Designing a minibinder against a bacterial DUF503 domain-containing protein

The starting design is an 89-residue minibinder that rests its second and third helices against a bacterial DUF503 domain-containing protein, mostly on strands and loops.

Target sequence: MIIGSCSIELHLPESESLKDKRQIIKSVKDRIRNKFNVSIAEVDGNDLWQRAVLAACVVANDKKFANQVLAQVVEQVKRERSVVLLDYHLEIY

Starting binder: EKKVAAEELKKILKEAVELPSQERNRFYRKIVDMAEEYFRERGEEKAELRFNRRLYKAFQGAKTGDDAPFDELTEEEAELMLKFAKKAQ

Structure prediction before any mutation:
């Protein structure tokens, strides 16, 4: 049993409220869940309504596949025009 | 003997943080887009992430009057960020 995880740190420069942040983050999460077989949630970022940390997880039987899926999730985040990627960390168990 | 690029950059960003939010966000996005193109051409993903973090901190410092983010920039980072900021104006 292989478990992959990644944490994704974001800045939301266009967000002007918690409502804006919630809408932006929901949209990003929905697109990722629709494209990839991953569990994804916001797990941190309460400091500012312009910051968020997302976490994505995948269950697989192959480390290479888990890594490829999570790498693709990060690439999708880079294409999201409403956020700026600040950092990410990938771990395979 | 302070970094000339970092001092020029600080002046530009201090003006930018005073812009109406729509203009400020457009300015910010242009810099991010230029950095993305620059680092992608060179295959330097880690440098792009570092640049984005430094840009974020520089904007916050310009807003609050905190110079530390500008002092932490290397000469190369300051020159590159200044180049993009001038083009984004």
């Amino acid at each position: 049993m292989i478990i992959g995880s990644c944490s994704i740190e974001l800045h939301l420069p266009e967000s002007e409220s918690l409502k804006d942040k919630r809408q932006i983050i929901k949209s990003v999460k929905d697109r990722i869940r629709n494209k990839f077989n991953v569990s994804i949630a916001e797990v941190d970022g309460n400091d500012l309504w312009q910051r968020a940390v997302l976490a994505a997880c995948v269950v697989a039987n192959d480390k290479k596949f888990a890594n490829q899926v999570l790498a693709q999730v990060v690439e999708q985040v880079k294409r999201e025009r409403s956020v700026v990627l600040l950092d990410y960390h990938l771990e395979i168990y | 003997e302070k970094k000339v690029a970092a001092e020029e950059l600080k002046k530009i960003l201090k003006e930018a943080v005073e812009l109406p939010s729509q203009e400020r966000n457009r300015f910010y996005r242009k810099i991010v887009d230029m950095a993305e193109e620059y680092f992608r051409e060179r295959g330097e993903e880690k440098a792009e992430l570092r640049f984005n973090r430094r840009l974020y901190k520089a904007f916050q410092g310009a807003k609050t009057g905190d110079d530390a983010p500008f002092d932490e920039l290397t000469e190369e980072e300051a020159e590159l960020m200044l180049k993009f900021a001038k083009k984004a104006q």

The structures are computed, and every effect on binding is a prediction drawn from them, not a measurement.

On binder helix 2, Ser21, Asn25 and Tyr28 meet the target between His11 and Glu16, while Arg29, Val32 and Asp33 face target Arg81 and Val84. On helix 3, Glu45, Leu49, Asn52 and Arg53 follow the target strand from Val84 to Tyr88, and Tyr56 lies against target His11 and Arg51. Each mutant is made from, and compared with, the best design so far, called the reference.

1. Binder Arg29 lies against target Arg81 and hydrogen-bonds to its backbone, while Arg53 rests on target Leu86. Do aspartate in place of Arg29 and leucine in place of Arg53 hurt or help binding? They are predicted to hurt greatly. No reliable pose emerges, so there are no contacts to explain the loss.

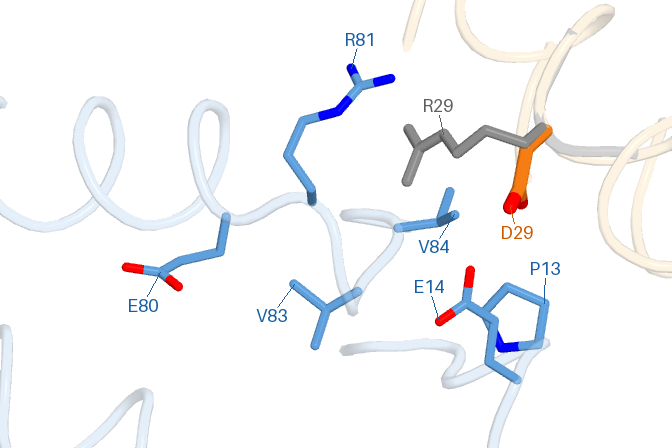
Aspartate (orange) in place of Arg29 (gray), overlaid on the earlier pose, with target residues including Glu80 and Arg81 in blue. The close-ups each come from a single predicted structure, whose polar contacts are dashed; a bond that most other predictions lack is treated as absent in the text.

2. Near Arg29, binder Val32 and Asn52 touch target Val84, and Asn52 hydrogen-bonds to the target's Leu85 backbone. How does a mutant fare with glutamine in place of Arg29, isoleucine in place of Val32 and phenylalanine in place of Asn52? Worse, by prediction. The binder sits differently, with Gln29 grazing target Trp49 and Gln50, Ile32 on His11, and Phe52 on His11 and Leu86. Losing the backbone bonds may contribute.

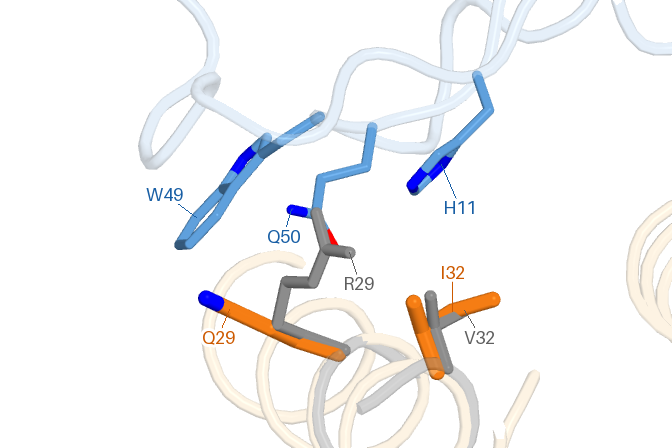
Glutamine and isoleucine in place of Arg29 and Val32, with target His11, Trp49 and Gln50, the old binder overlaid on the new pose.

3. Binder Arg29 bonds to target Arg81, but also brings two positive charges close together. Does proline in place of Arg29 compromise recognition? No, predicted recognition improves, and this becomes the reference. Pro29 makes no lasting target contact. Relief of repulsion is a possible reason, although proline usually strains a helix.

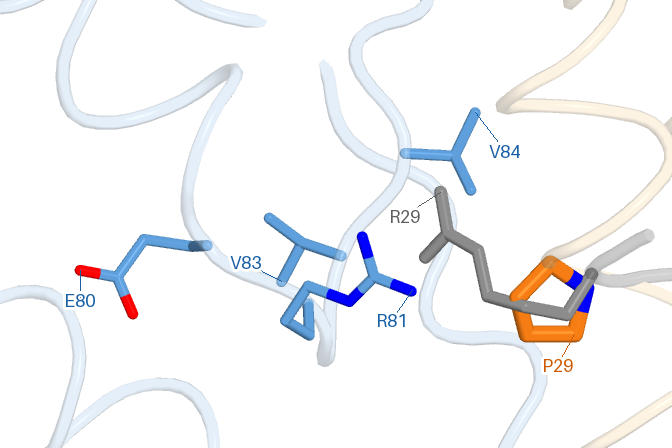
Proline in place of Arg29, with target Glu80, Arg81, Val83 and Val84.

4. Binder Asn25 rests on target Glu14, while Pro29 has no stable partner. With glycine in place of Asn25 and arginine in place of Pro29, is binding increased, decreased or unchanged? Predicted binding is increased, and both replacements carry forward. Gly25 only brushes Glu14, Arg29 bonds to the target backbone at Arg81 and Val83, and Tyr28 gains contact with target Val84. Glycine is now the sole difference from the start, so it accounts for the net gain, perhaps by letting the helix settle closer.

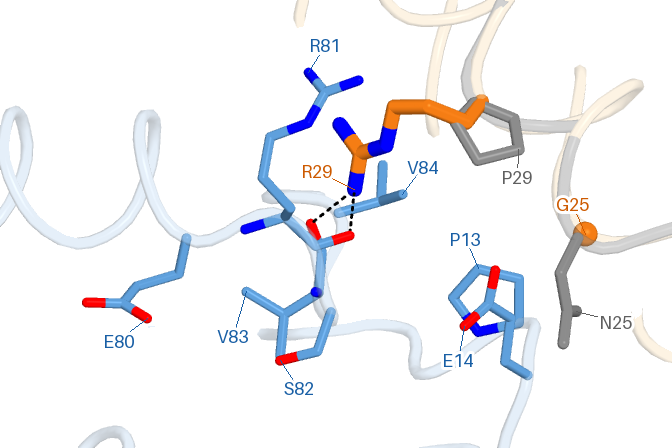
Glycine and arginine in place of Asn25 and Pro29, with target Glu14, Arg81 and Val83.

5. Binder Val32 touches target Val84, and Tyr56 touches target His11 and Arg51. Do leucine in place of Val32 and phenylalanine in place of Tyr56 hurt or help? They hurt predicted binding badly. The binder shifts, putting Leu32 on target His11 and Leu86 and Phe56 on Pro13 and Val84, and losing the Ser21 hydrogen bond and Asp33 salt bridge. Either the added bulk or the missing hydroxyl could be responsible.

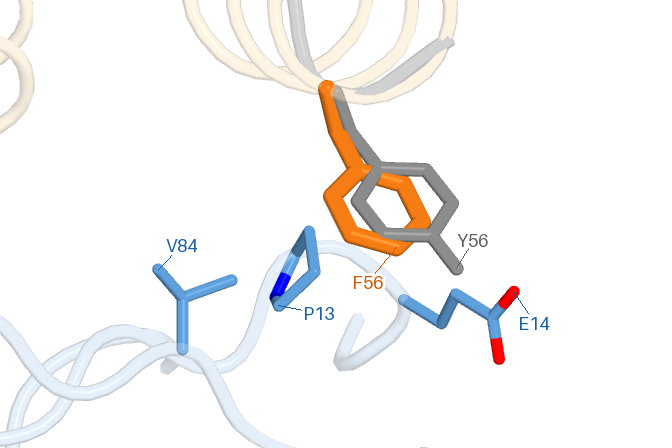
Phenylalanine in place of Tyr56, with target Pro13 and Val84, the old binder overlaid on the new pose.

6. Binder Arg24 and Asp33 form salt bridges with target Glu16 and Arg81, and Leu49 nestles against target Leu85, Leu86 and Tyr88. How does the binder fare with tyrosine in place of Arg24 and tryptophan in place of both Asp33 and Leu49? Far worse, as modelled. In a new pose, Tyr24 has no lasting partner, Trp33 grazes target Arg51, and Trp49 meets target Ser15 and Glu16. Tryptophan may be too large for the leucine's site.

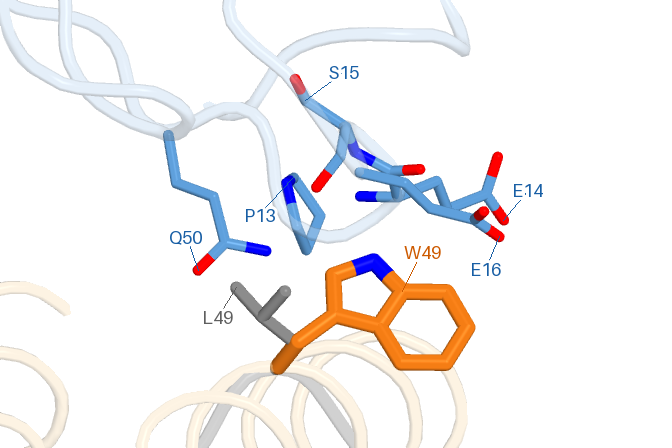
Tryptophan in place of Leu49, with target Ser15 and Glu16, the old binder overlaid on the new pose.

7. Binder Tyr28 hydrogen-bonds to target His11 and touches Pro13 and Val84, while Asp33 and Leu49 hold the contacts just described. Do alanine in place of Tyr28, leucine in place of Asp33 and methionine in place of Leu49 compromise recognition? Yes, predicted recognition suffers severely. The binder cannot be placed with confidence, which leaves the cause unresolved.

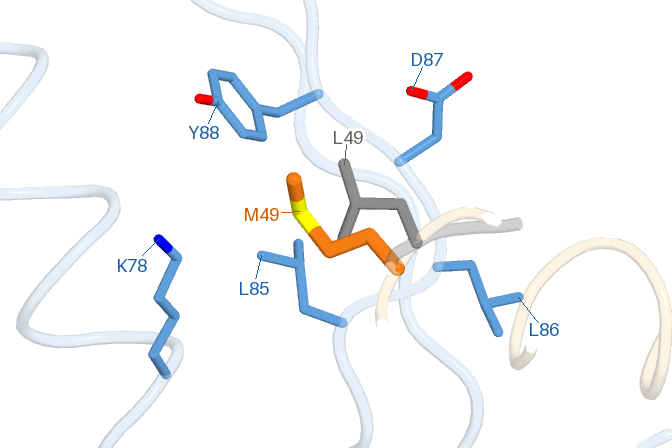
Methionine in place of Leu49, with target Leu85, Leu86 and Tyr88.

8. Binder Tyr56 lays its ring against target His11 and Arg51. With serine in place of Tyr56, does binding rise, fall or hold? It is predicted to fall steeply. The binder adopts another pose, with Ser56 on target Pro13. This single replacement suggests that the large ring helps fix the binder's position.

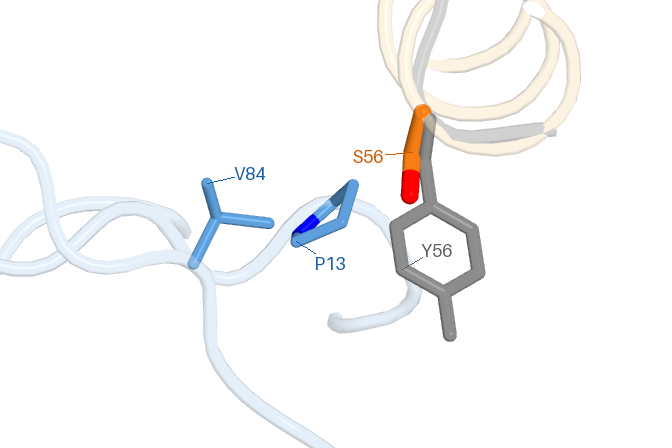
Serine in place of Tyr56, with target Pro13 and Val84, the old binder overlaid on the new pose.

9. Binder Glu1, in a loop, has no stable target contact, Tyr28 engages target His11, Pro13 and Val84, and Gln60 on helix 3 grazes target Gln50. Do glycine in place of Glu1, valine in place of Tyr28 and lysine in place of Gln60 hurt or help? They help predicted binding, and all three enter the reference. Val28 keeps only Pro13, and Gly1 and Lys60 have no lasting partners. Ser21 loses its hydrogen bond, but Arg24 gains bonds to the target backbone at Pro13 and Glu14, as does Arg29 at Glu80. The smaller valine may let the arginines approach, though its effect is not isolated.

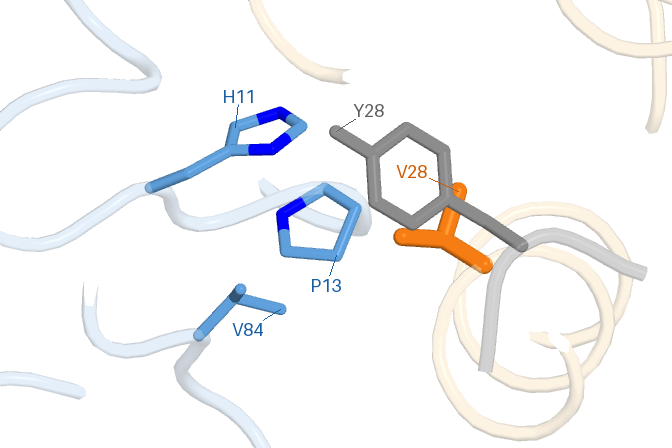
Valine in place of Tyr28, with target His11, Pro13 and Val84.

10. Binder Val28 touches target Pro13, and Arg29 bonds to the target backbone at Glu80, Arg81 and Val83. How does a mutant fare with tyrosine in place of Val28 and tryptophan in place of Arg29? It is predicted to fare much worse. Tyr28 regains target His11, and Trp29 spreads across both target loops. Yet the backbone bonds from Arg24 and Arg29 disappear, and broader packing apparently cannot compensate.

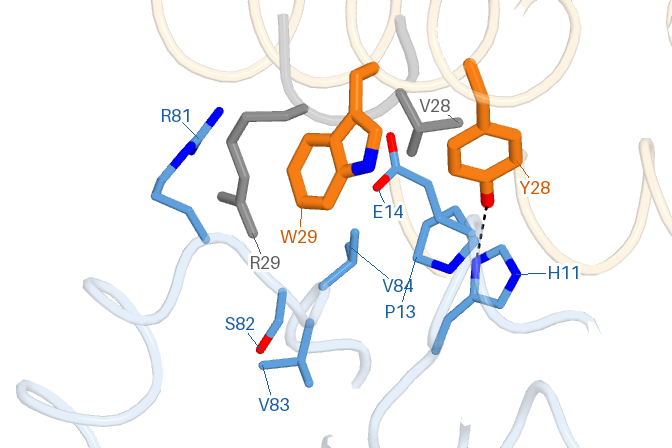
Tyrosine and tryptophan in place of Val28 and Arg29, with target His11, Pro13, Arg81 and Val84.

11. Binder Asp33 pairs with target Arg81, Leu49 sits on the target's Leu85 strand, and Phe59 on helix 3 brushes target His11 and Gln50. Do glutamate in place of Asp33, alanine in place of Leu49 and asparagine in place of Phe59 compromise recognition? Yes, greatly, according to the prediction. The binder relocates, with Glu33 bridging to target Arg51 near Glu9, Ala49 skimming Pro13 and Gln50, and Asn59 left free. Lost hydrophobic packing is a plausible cause.

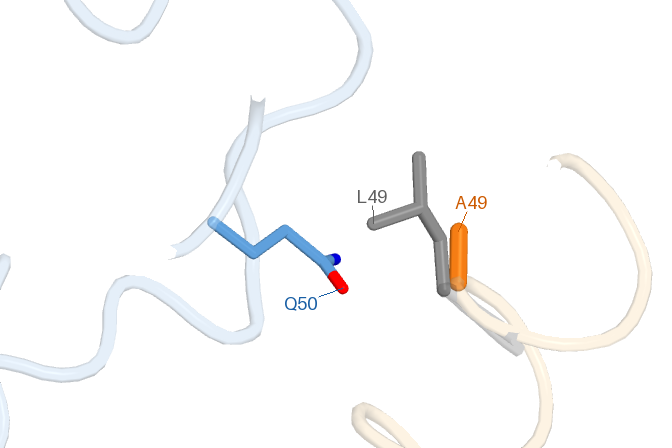
Alanine in place of Leu49, with target Gln50, the old binder overlaid on the new pose.

12. Binder Asp33 still makes its salt bridge to target Arg81. With only tryptophan in place of Asp33, is binding increased, decreased or unchanged? Predicted binding is about unchanged, and the reference stays. Trp33 finds no stable partner, and Arg29 loses its bonds to target Glu80 and Val83. The salt bridge seems dispensable, as do some of the Arg29 bonds.

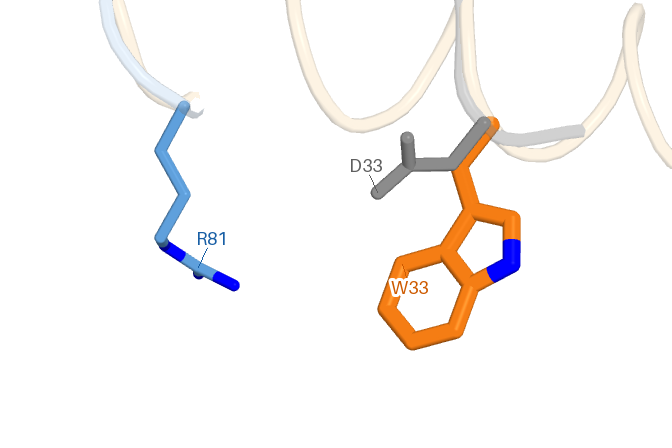
Tryptophan in place of Asp33, with target Arg81.

13. Binder Val32 touches target Val84, while Arg53 now rests on target Leu86, bonds to its backbone and pairs with Asp87. Does tryptophan in place of both Val32 and Arg53 hurt or help? It is expected to hurt binding greatly. Trp32 meets target Lys78 and Val84, Trp53 meets Glu9 and Leu86, and binder Arg40 comes near Lys78. That repulsion and the lost polar contacts may outweigh the added surface.

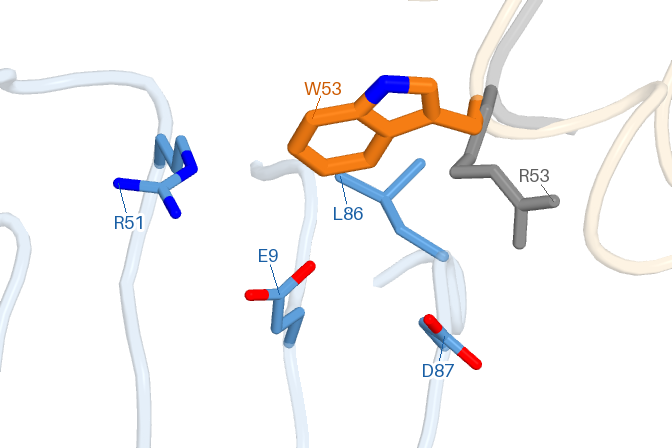
Tryptophan in place of Arg53, with target Glu9, Leu86 and Asp87.

14. Binder Tyr56 now contacts target His11, Arg51 and Leu86. How does leucine in place of Tyr56 fare? Far worse, in the prediction. Leu56 keeps only His11, and Arg24 loses its backbone bonds, while binder Arg40 pairs with target Glu75 near Lys78. Hydrophobicity alone seems insufficient at a site that suits a broad, flat ring.

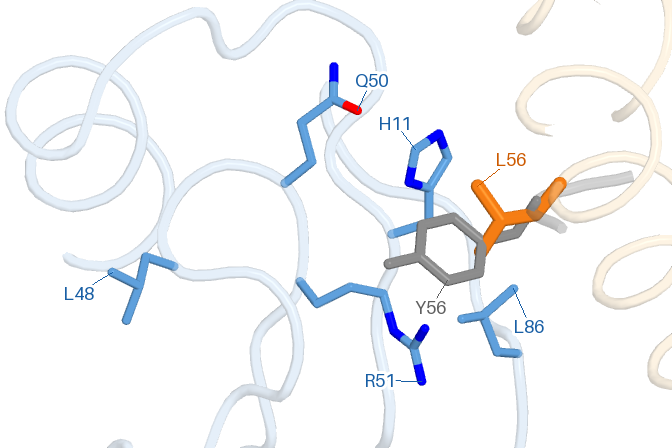
Leucine in place of Tyr56, with target His11, Arg51 and Leu86.

15. Binder Leu49 fits against target Leu85, Leu86 and Tyr88. Does alanine in place of Leu49, by itself, compromise recognition? Yes, modelled recognition drops sharply. The pose changes, leaving Ala49 in faint contact with target Trp49 and Gln50. Leucine probably supplies a hydrophobic anchor that alanine is too short to provide.

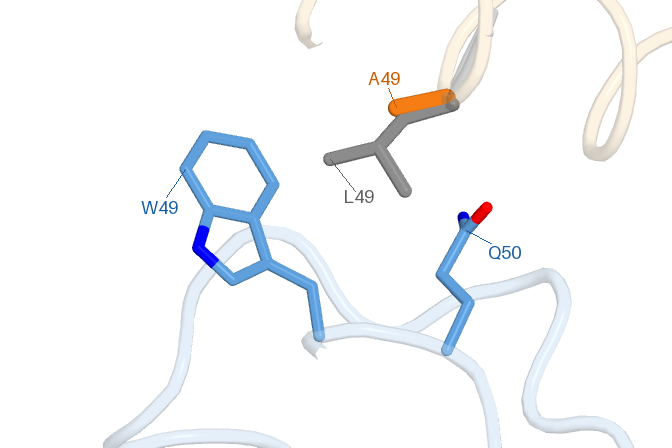
Alanine in place of Leu49, with target Trp49 and Gln50, the old binder overlaid on the new pose.

16. Binder Arg24 pairs with target Glu16 and bonds to the Pro13 and Glu14 backbone, while Glu36 on helix 2 grazes target Lys78. With valine in place of Arg24 and isoleucine in place of Glu36, does binding rise, fall or hold? Computed binding falls steeply. Neither new residue holds a target contact, and binder Glu45 approaches the like-charged target Glu75. Poorer charge matching may be the reason.

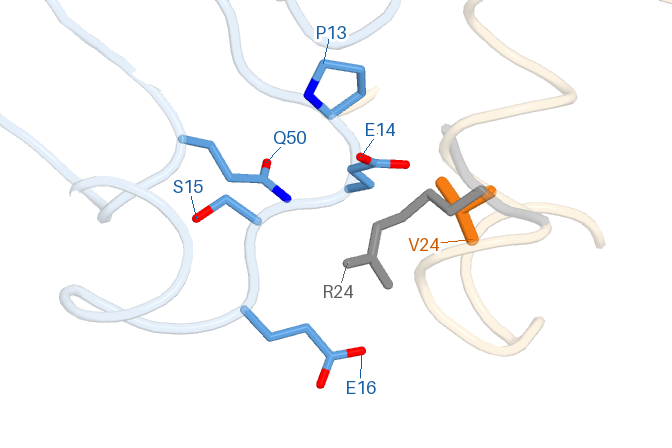
Valine in place of Arg24, with target Pro13, Glu14 and Glu16.

17. Binder Glu45 pairs with target Lys78 and bonds to Tyr88, Arg53 holds target Leu86 and Asp87, and Tyr56 covers target His11, Arg51 and Leu86. Do isoleucine in place of Glu45, glutamate in place of Arg53 and tryptophan in place of Tyr56 hurt or help? They hurt predicted binding. Ile45 disengages and Glu53 scarcely reaches Leu86, although Trp56 keeps the ring's partners and adds target Gln50, and binder Glu48 takes up Lys78. The lost polar contacts seem the likelier cause.

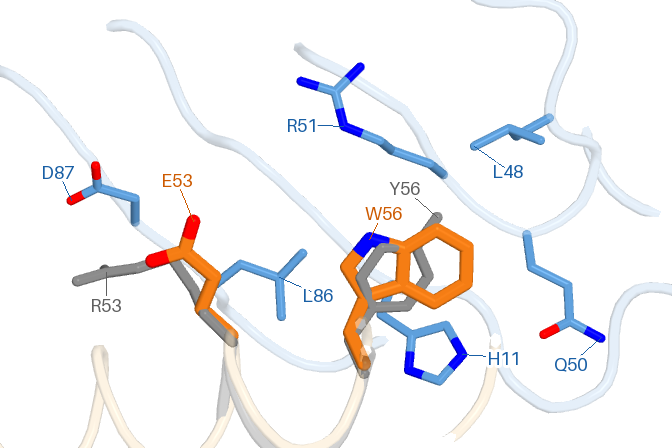
Glutamate and tryptophan in place of Arg53 and Tyr56, with target His11, Arg51, Leu86 and Asp87.

18. Binder Ser21 touches target Glu14 and Glu16, on the loop that Arg24 grips. How does a mutant fare with proline in place of Ser21 and isoleucine in place of Arg24? About equally, by prediction, so the reference stays. Pro21 rests on Glu16, and Ile24 just brushes target Pro13. Either proline compensates, or Arg24 matters less than its many contacts suggest.

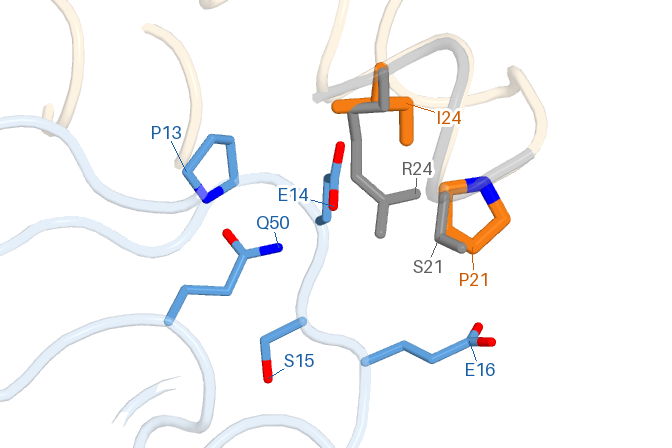
Proline and isoleucine in place of Ser21 and Arg24, with target Pro13, Glu14 and Glu16.

The best design overall is mutant 9, predicted to bind far better than the start. It carries glycine in place of both Glu1 and Asn25, valine in place of Tyr28 and lysine in place of Gln60.

Final binder: GKKVAAEELKKILKEAVELPSQERGRFVRKIVDMAEEYFRERGEEKAELRFNRRLYKAFKGAKTGDDAPFDELTEEEAELMLKFAKKAQ

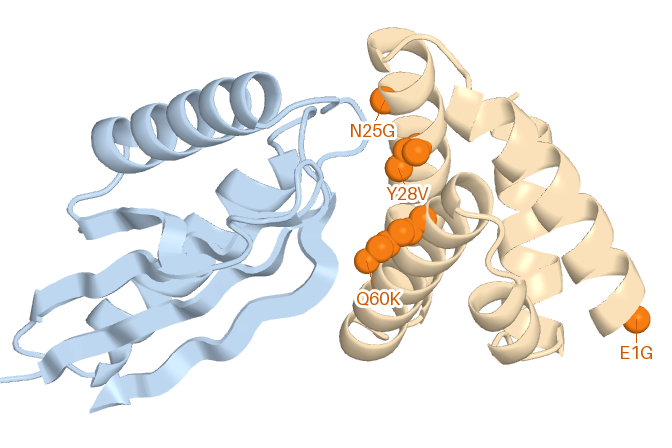
The final complex, with the target pale blue, the binder pale orange and side chains that differ from the start as orange spheres.

So what does this target want from a binder? The predictions most clearly favor two anchors on helix 3: leucine at position 49 against target Leu85, Leu86 and Tyr88, and tyrosine at 56 against target His11, Arg51 and Leu86. On helix 2 they favor glycine at 25. With less certainty, because the evidence comes from combined replacements, they favor compact valines at 28 and 32, and polar partners for the target strand in binder Glu45, Asn52 and Arg53. Arginines at 24 and 29 can bond to the backbone of the target's loops, though neither they nor binder Asp33 appear indispensable.

The predictions disfavor shrinking either anchor, and also the tested combinations that enlarge position 32 or remove Arg53. Every mutant that moves the binder into another pose is predicted to bind worse, and extra bulk appears to be a poor substitute for a side chain that fits.